The target was a DUF6293 domain-containing protein from Sulfolobus.

Target sequence: MEKMLEDRYIKEDFWLSGAAKYLISLYRLGGESNARKLIDYMSEHYGTSHTSFYSLTPVLKEKGYIEVIEDGRKKIVKLTDKGKKIAEKLSQFADEL

Starting minibinder: MRERRRLERLIRAALELAAEIGDDPDEVEREIREILARNSGKGPREVVRYIIEILRRLVRALE

In silico complex, binder last:
């Protein structure tokens, strides 16, 4: 029940783009996360593929919504101030639907 | 009632999101105002559908 990869989760999120799911997930994790934890969260809650995650990361970075910090072998993803404001509004929208 | 307040919150969220995305927030605001004027006689449940379409477009603009 807690770890569902069912169409039910995907159906509820059909209104959201992959980028929106990414930003919401990062926001729910506290605004900063190592990439492994974020990928696992998105896969569990939205069914996001690893391929989608890696393709979205450079796009969201280029648009100024996230920062990617490499700390040794670990990659840290962090919401920028702009990304946090957007993720907050997206989370409100998702809660209303 | 509840559905009217939900519509108002969704509109506010859409306008705030459009302002944050920055591509063409004035056009989105104008579009929402037109939807509200055109559908002034309809219940909030029917109007929510149009607001959701705008929100879907805004979230796609993130990519």

All structures here were computed rather than measured, so read every effect on binding as a prediction.

Applied to the starting design, our first reference, L10→K and A61→G were predicted to disfavor binding. Binder L10, on helix 1, had rested against target F93, while A61, on helix 3, made a backbone hydrogen bond to target K63. The variant could not be placed reliably. A charge beside an aromatic ring could have been responsible, as could a glycine loosening the helix end.

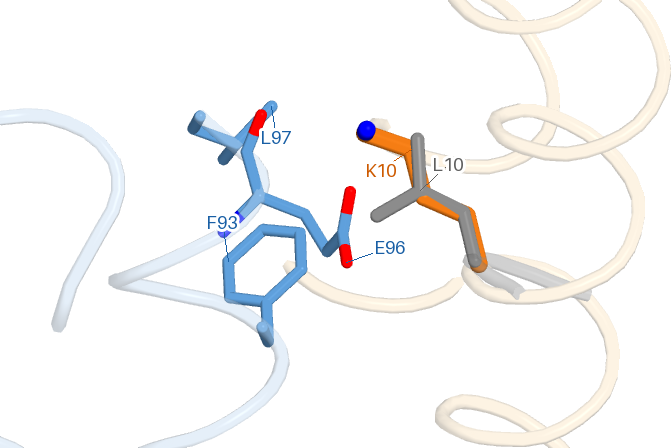
L10→K near target F93, E96 and L97, with the variant laid onto the earlier pose, the old side chain gray, the new one orange and target residues blue. Only one of the repeated predictions is pictured each time, with dashes for its possible hydrogen bonds; the discussion ignores those that don't recur across predictions.

In this binder, E20→R with E63→Y sharply reduced predicted binding. E20 had lain against target K85 and I86, and the terminal E63 had hydrogen-bonded to the backbone of target G18 and A19. No convincing complex emerged. An acid plausibly suits both spots, one beside a lysine and the other at the start of a target helix, but the pair did not separate their effects.

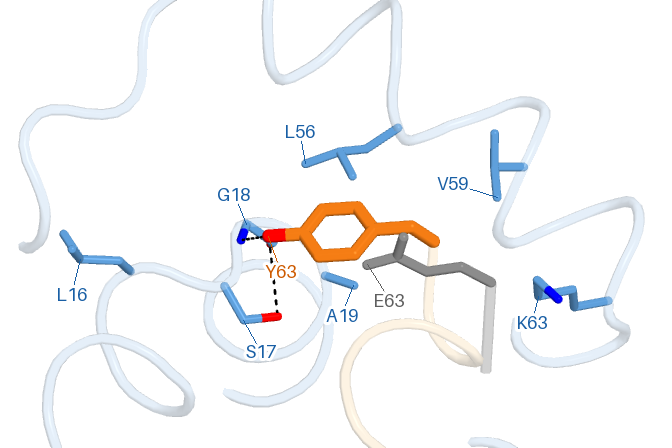
E63→Y beside target S17, G18, A19 and L56.

The E16→H, R60→V variant's computed affinity was far lower than the reference's. Binder E16 had formed a salt bridge with target K89, whereas R60 only grazed target S17. With no dependable arrangement to inspect, I suspected the lost bridge, although valine is also a poorer helix former than arginine.

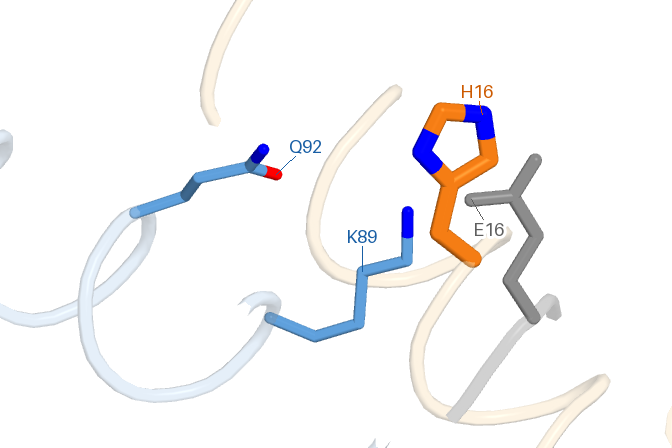
E16→H beside target K89 and Q92.

The sequence containing R33→E and R45→E was predicted to bind much more tightly, and became the reference. Neither position, on helices 2 and 3 respectively, steadily touched the target before or after. Elsewhere, binder E20 gained a backbone hydrogen bond to target K82 and L55 reached target W15, while R9 and L62 lost packing against target E96 and A20. Those shifts hardly explained so large a gain. A less positive binder may have suited the lysine-rich site better.

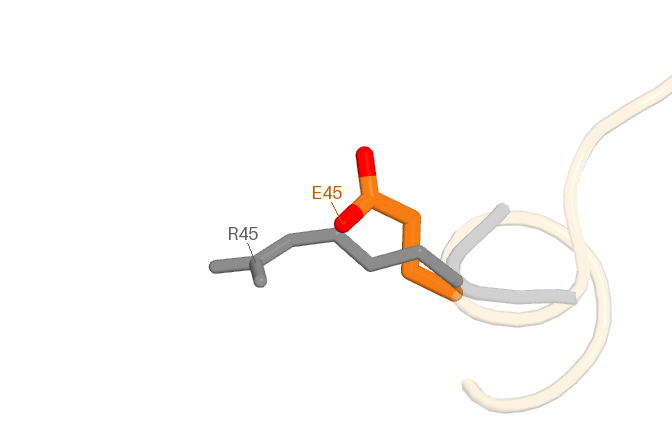
R45→E, with the old binder laid onto the new pose and no target residue close enough to draw.

Applied to this new reference, R6→E and E63→F strongly disfavored modelled binding. Binder R6 had hydrogen-bonded to the backbone of target E96, and E63 to that of target A19. The variant found no well-defined position. Glutamate could have repelled target E96, and a phenylalanine side chain cannot replace a carboxylate's hydrogen bonds.

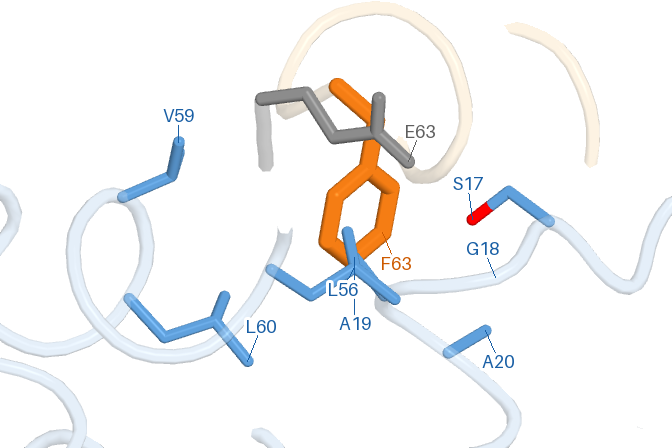
E63→F, laid onto the earlier pose, near target G18, A19 and L56.

In the next step, L10→I with E20→D reduced predicted binding. Binder L10 had nestled among target F93, E96 and L97, and E20 against target K85 and I86; both replacements merely brushed those neighbors. Although binder L17 picked up target F93, branching closer to the backbone and shortening the acid seemed to cost useful reach.

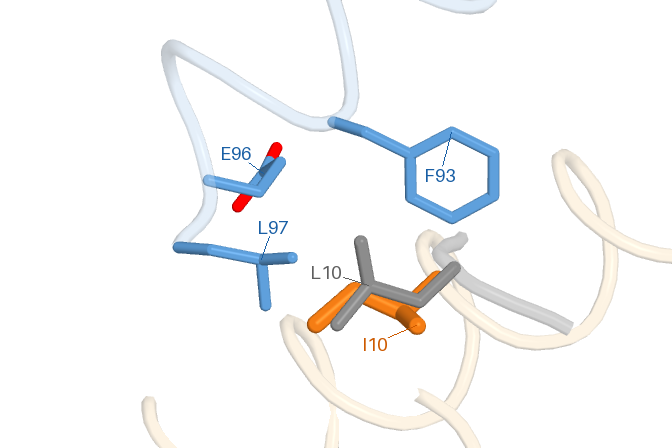
L10→I beside target F93, E96 and L97.

Compared with the reference, the A14→E, L62→V variant had far lower predicted affinity. Binder A14 had sat just within reach of target F93, while L62 filled a hydrophobic pocket formed by target A19, L23, Y65 and I86. The new placement was uncertain, leaving both the added charge and the smaller side chain under suspicion.

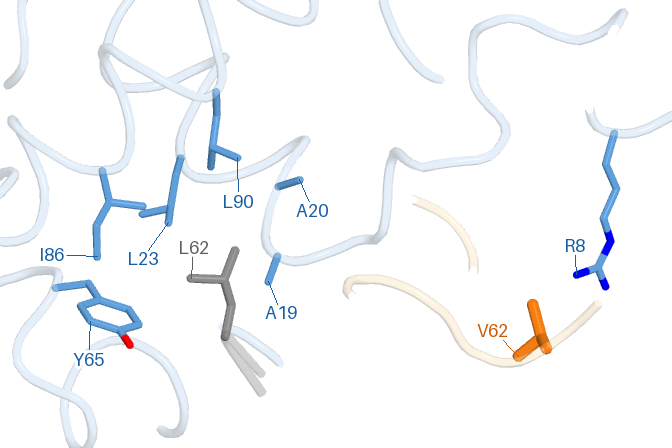
L62→V, laid onto the earlier pose, among target A19, L23, Y65 and I86.

The sequence containing L62→V alone bound much more loosely in the prediction. Again there was no reliable complex, so this change was sufficient for a large loss, and A14→E could not be judged. Valine is one carbon smaller and beta-branched, and probably could not follow leucine in toward target L23 and Y65.

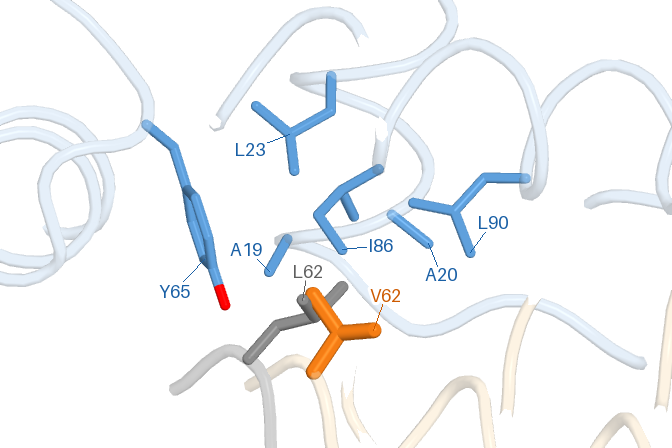
L62→V among target A19, L23, Y65 and I86.

Applied together, I52→V and L62→V heavily disfavored computed binding. Binder I52 had touched target L97, but the variant's contacts could not be trusted. Trimming position 52 evidently did not rescue the valine at 62, which masked any effect of its own.

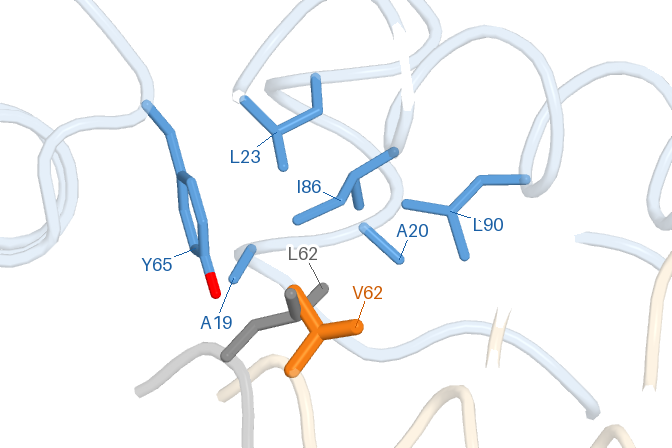
L62→V near target A20, L23, Y65 and L90.

Enlarging the same positions, with I52→W and L62→F, greatly reduced predicted binding. The binder no longer settled clearly against target L97 or the pocket around target Y65. Phenylalanine may have been too bulky for that pocket, though the tryptophan could equally have obstructed the fit.

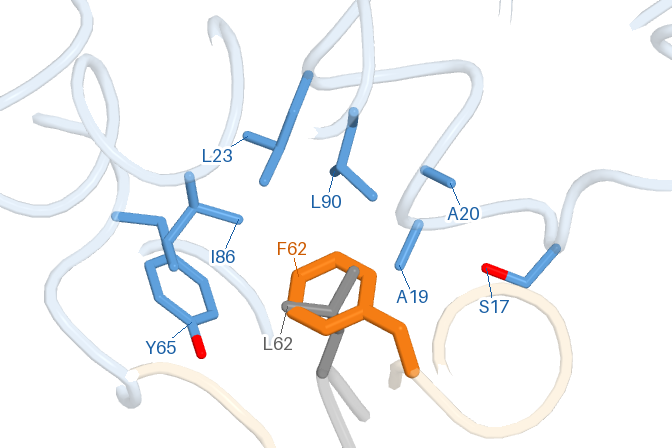
L62→F among target A19, L23, Y65 and I86.

The A13→L, R49→A variant's modelled affinity was higher than the reference's, and both changes were kept. Binder A13 had reached only target F93, whereas leucine spanned target K89, Q92 and F93. Position 49 had no persistent contact either way. Binder I52 also gained target F93, and R6 formed a salt bridge with target E96. The broader packing was an attractive explanation, but removing another positive charge may have contributed.

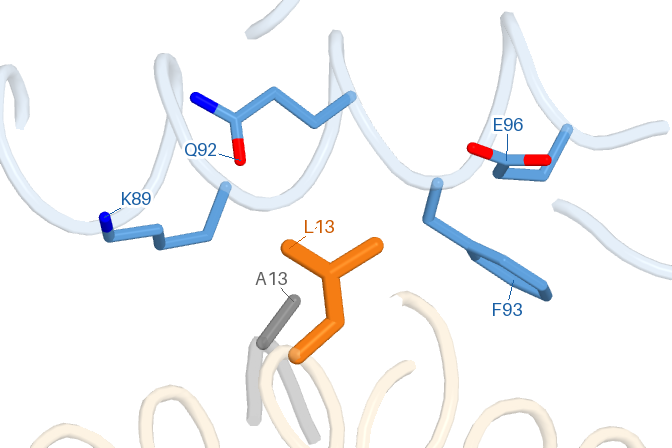
A13→L beside target K89, Q92, F93 and E96.

The sequence containing L13→S was expected to bind far more loosely than this reference. Leucine's contacts with target K89, Q92 and F93 gave way to an unresolved interface. Since alanine had supported a defined complex earlier, size was probably only part of it: serine is also polar and less comfortable in a helix.

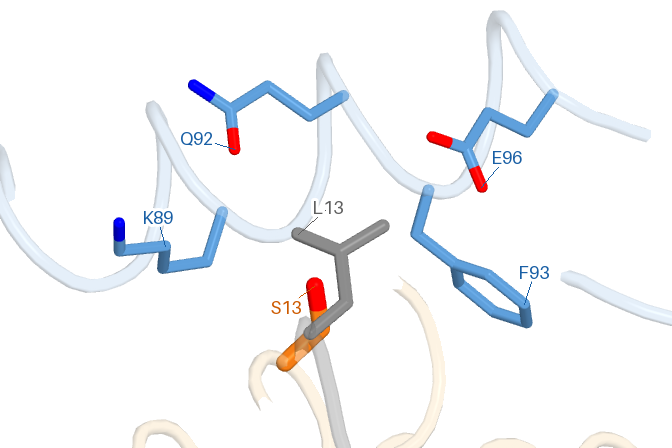
L13→S beside target K89, Q92 and F93.

Applied to the reference, I21→L and E63→D were predicted to be binding-neutral, and were not retained. Either side chain at binder position 21 lay against target I86. D63 gave up the contacts with target A19 but hydrogen-bonded to target S17, suggesting that a shorter acid could find a substitute partner.

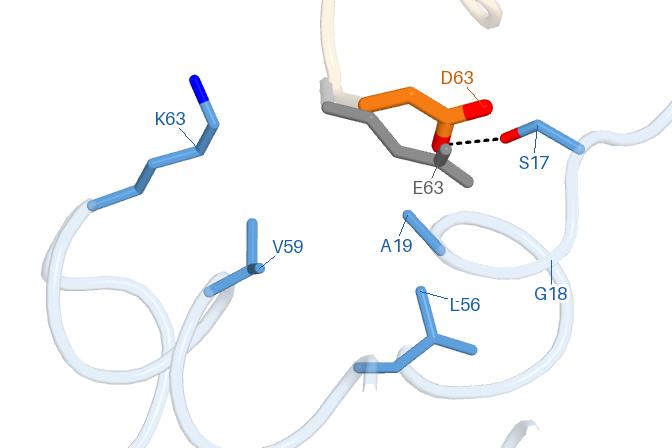
E63→D near target S17, G18 and A19.

In this binder, L62→E sharply reduced computed binding. Leucine had contacted target A19, A20, L23, Y65 and L90. Glutamate retained only Y65 of these, adding a hydrogen bond to it and a salt bridge to target K63. The new polar contacts apparently could not pay for the lost hydrophobic burial.

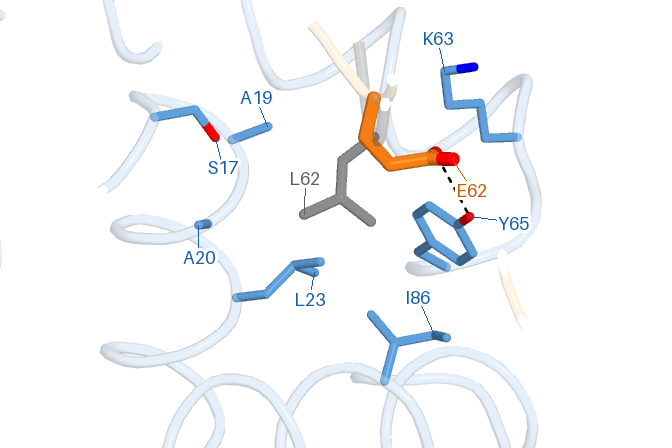
L62→E among target A19, L23, K63 and Y65.

The L55→M variant's predicted affinity was higher, making it the reference. Binder L55 had by then been packing only against target F93; methionine reached both W15 and F93. Its longer, flexible side chain and polarizable sulfur likely suited the two rings. Along helix 1, binder R9, L10 and L17 gained packing with target E96, L97 and I86 respectively, though a few contacts, including the R6 salt bridge, disappeared.

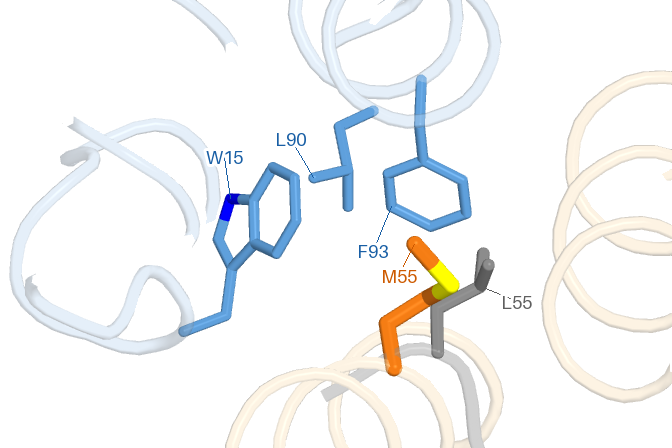
L55→M beside target W15, L90 and F93.

The sequence containing R9→S and A49→V bound about as tightly in the model, so the reference stood. Binder S9 still touched target E96 but lacked arginine's salt bridge. A49 now lay against target Y9, and valine did likewise. The bridge seemed dispensable, unless the two changes offset each other.

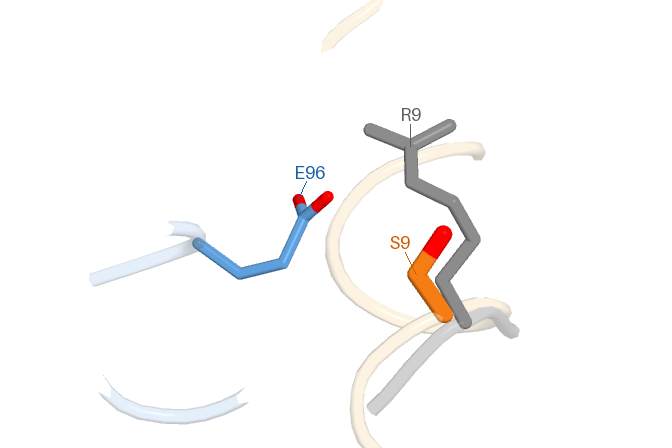
R9→S beside target E96.

Applied to the reference, R57→E was computed to be binding-neutral and was left out. Neither side chain at this helix 3 position held a target contact, and elsewhere binder I52 slipped off target F14. Swapping arginine for glutamate away from the interface was therefore no general recipe for improvement.

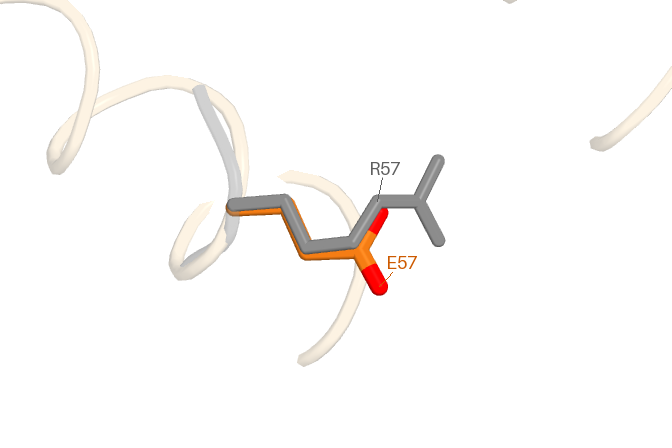
R57→E, with no target residue near enough to draw.

In this binder, E20→M with E63→D did not appreciably alter predicted binding, and neither was kept. M20 preserved the packing against target K85, I86 and K89, hinting that reach mattered more there than a negative charge. Binder D63 kept the hydrogen bond to the backbone of target A19 and added one to target S17, while losing touch with target L56.

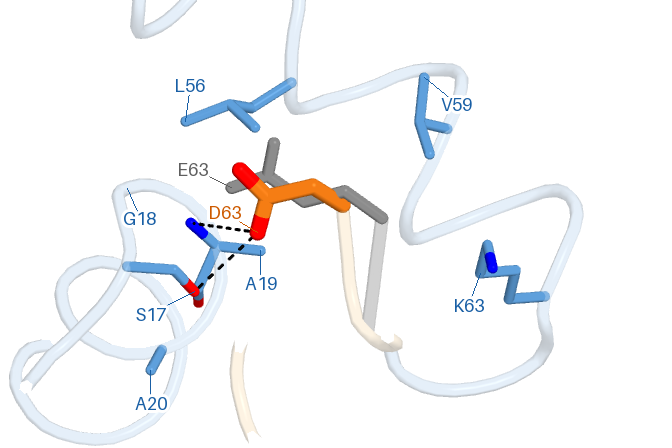
E63→D near target S17, A19 and L56.

The best design overall carried A13→L, R33→E, R45→E, R49→A and L55→M. It was predicted to bind far better than the start, with a confidently modelled interface.

Final sequence: MRERRRLERLIRLALELAAEIGDDPDEVEREIEEILARNSGKGPEEVVAYIIEIMRRLVRALE

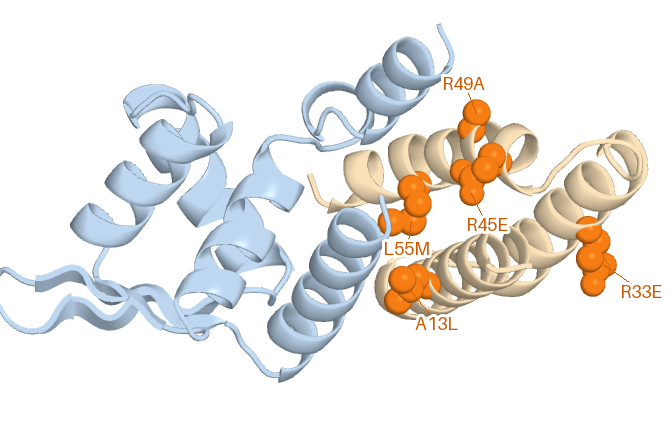
The whole final complex, with the target pale blue, the binder pale orange and side chains that differ from the start as orange spheres.

Taken together, the predictions favored a hydrophobic face on binder helices 1 and 3, edged with polar contacts. The clearest preferences were leucine at 62, in the pocket of target A19, A20, L23, Y65 and I86; leucine at 13, across target K89, Q92 and F93; and methionine at 55, against target W15 and F93. Binder I52 and V59 extended that face around target W15. Paired changes suggested, less firmly, keeping leucine at 10, glutamate at 16 for target K89, a long side chain such as glutamate or methionine at 20, and either acid at 63 near target S17 and A19. Glutamates at 33 and 45 were strongly favored as a pair, despite making no steady contact.

The predictions argued against valine or glutamate at binder position 62 and serine at 13. With the caveat that each came alongside another change, they also discouraged aromatics at 63, lysine or isoleucine at 10, and arginine or aspartate at 20.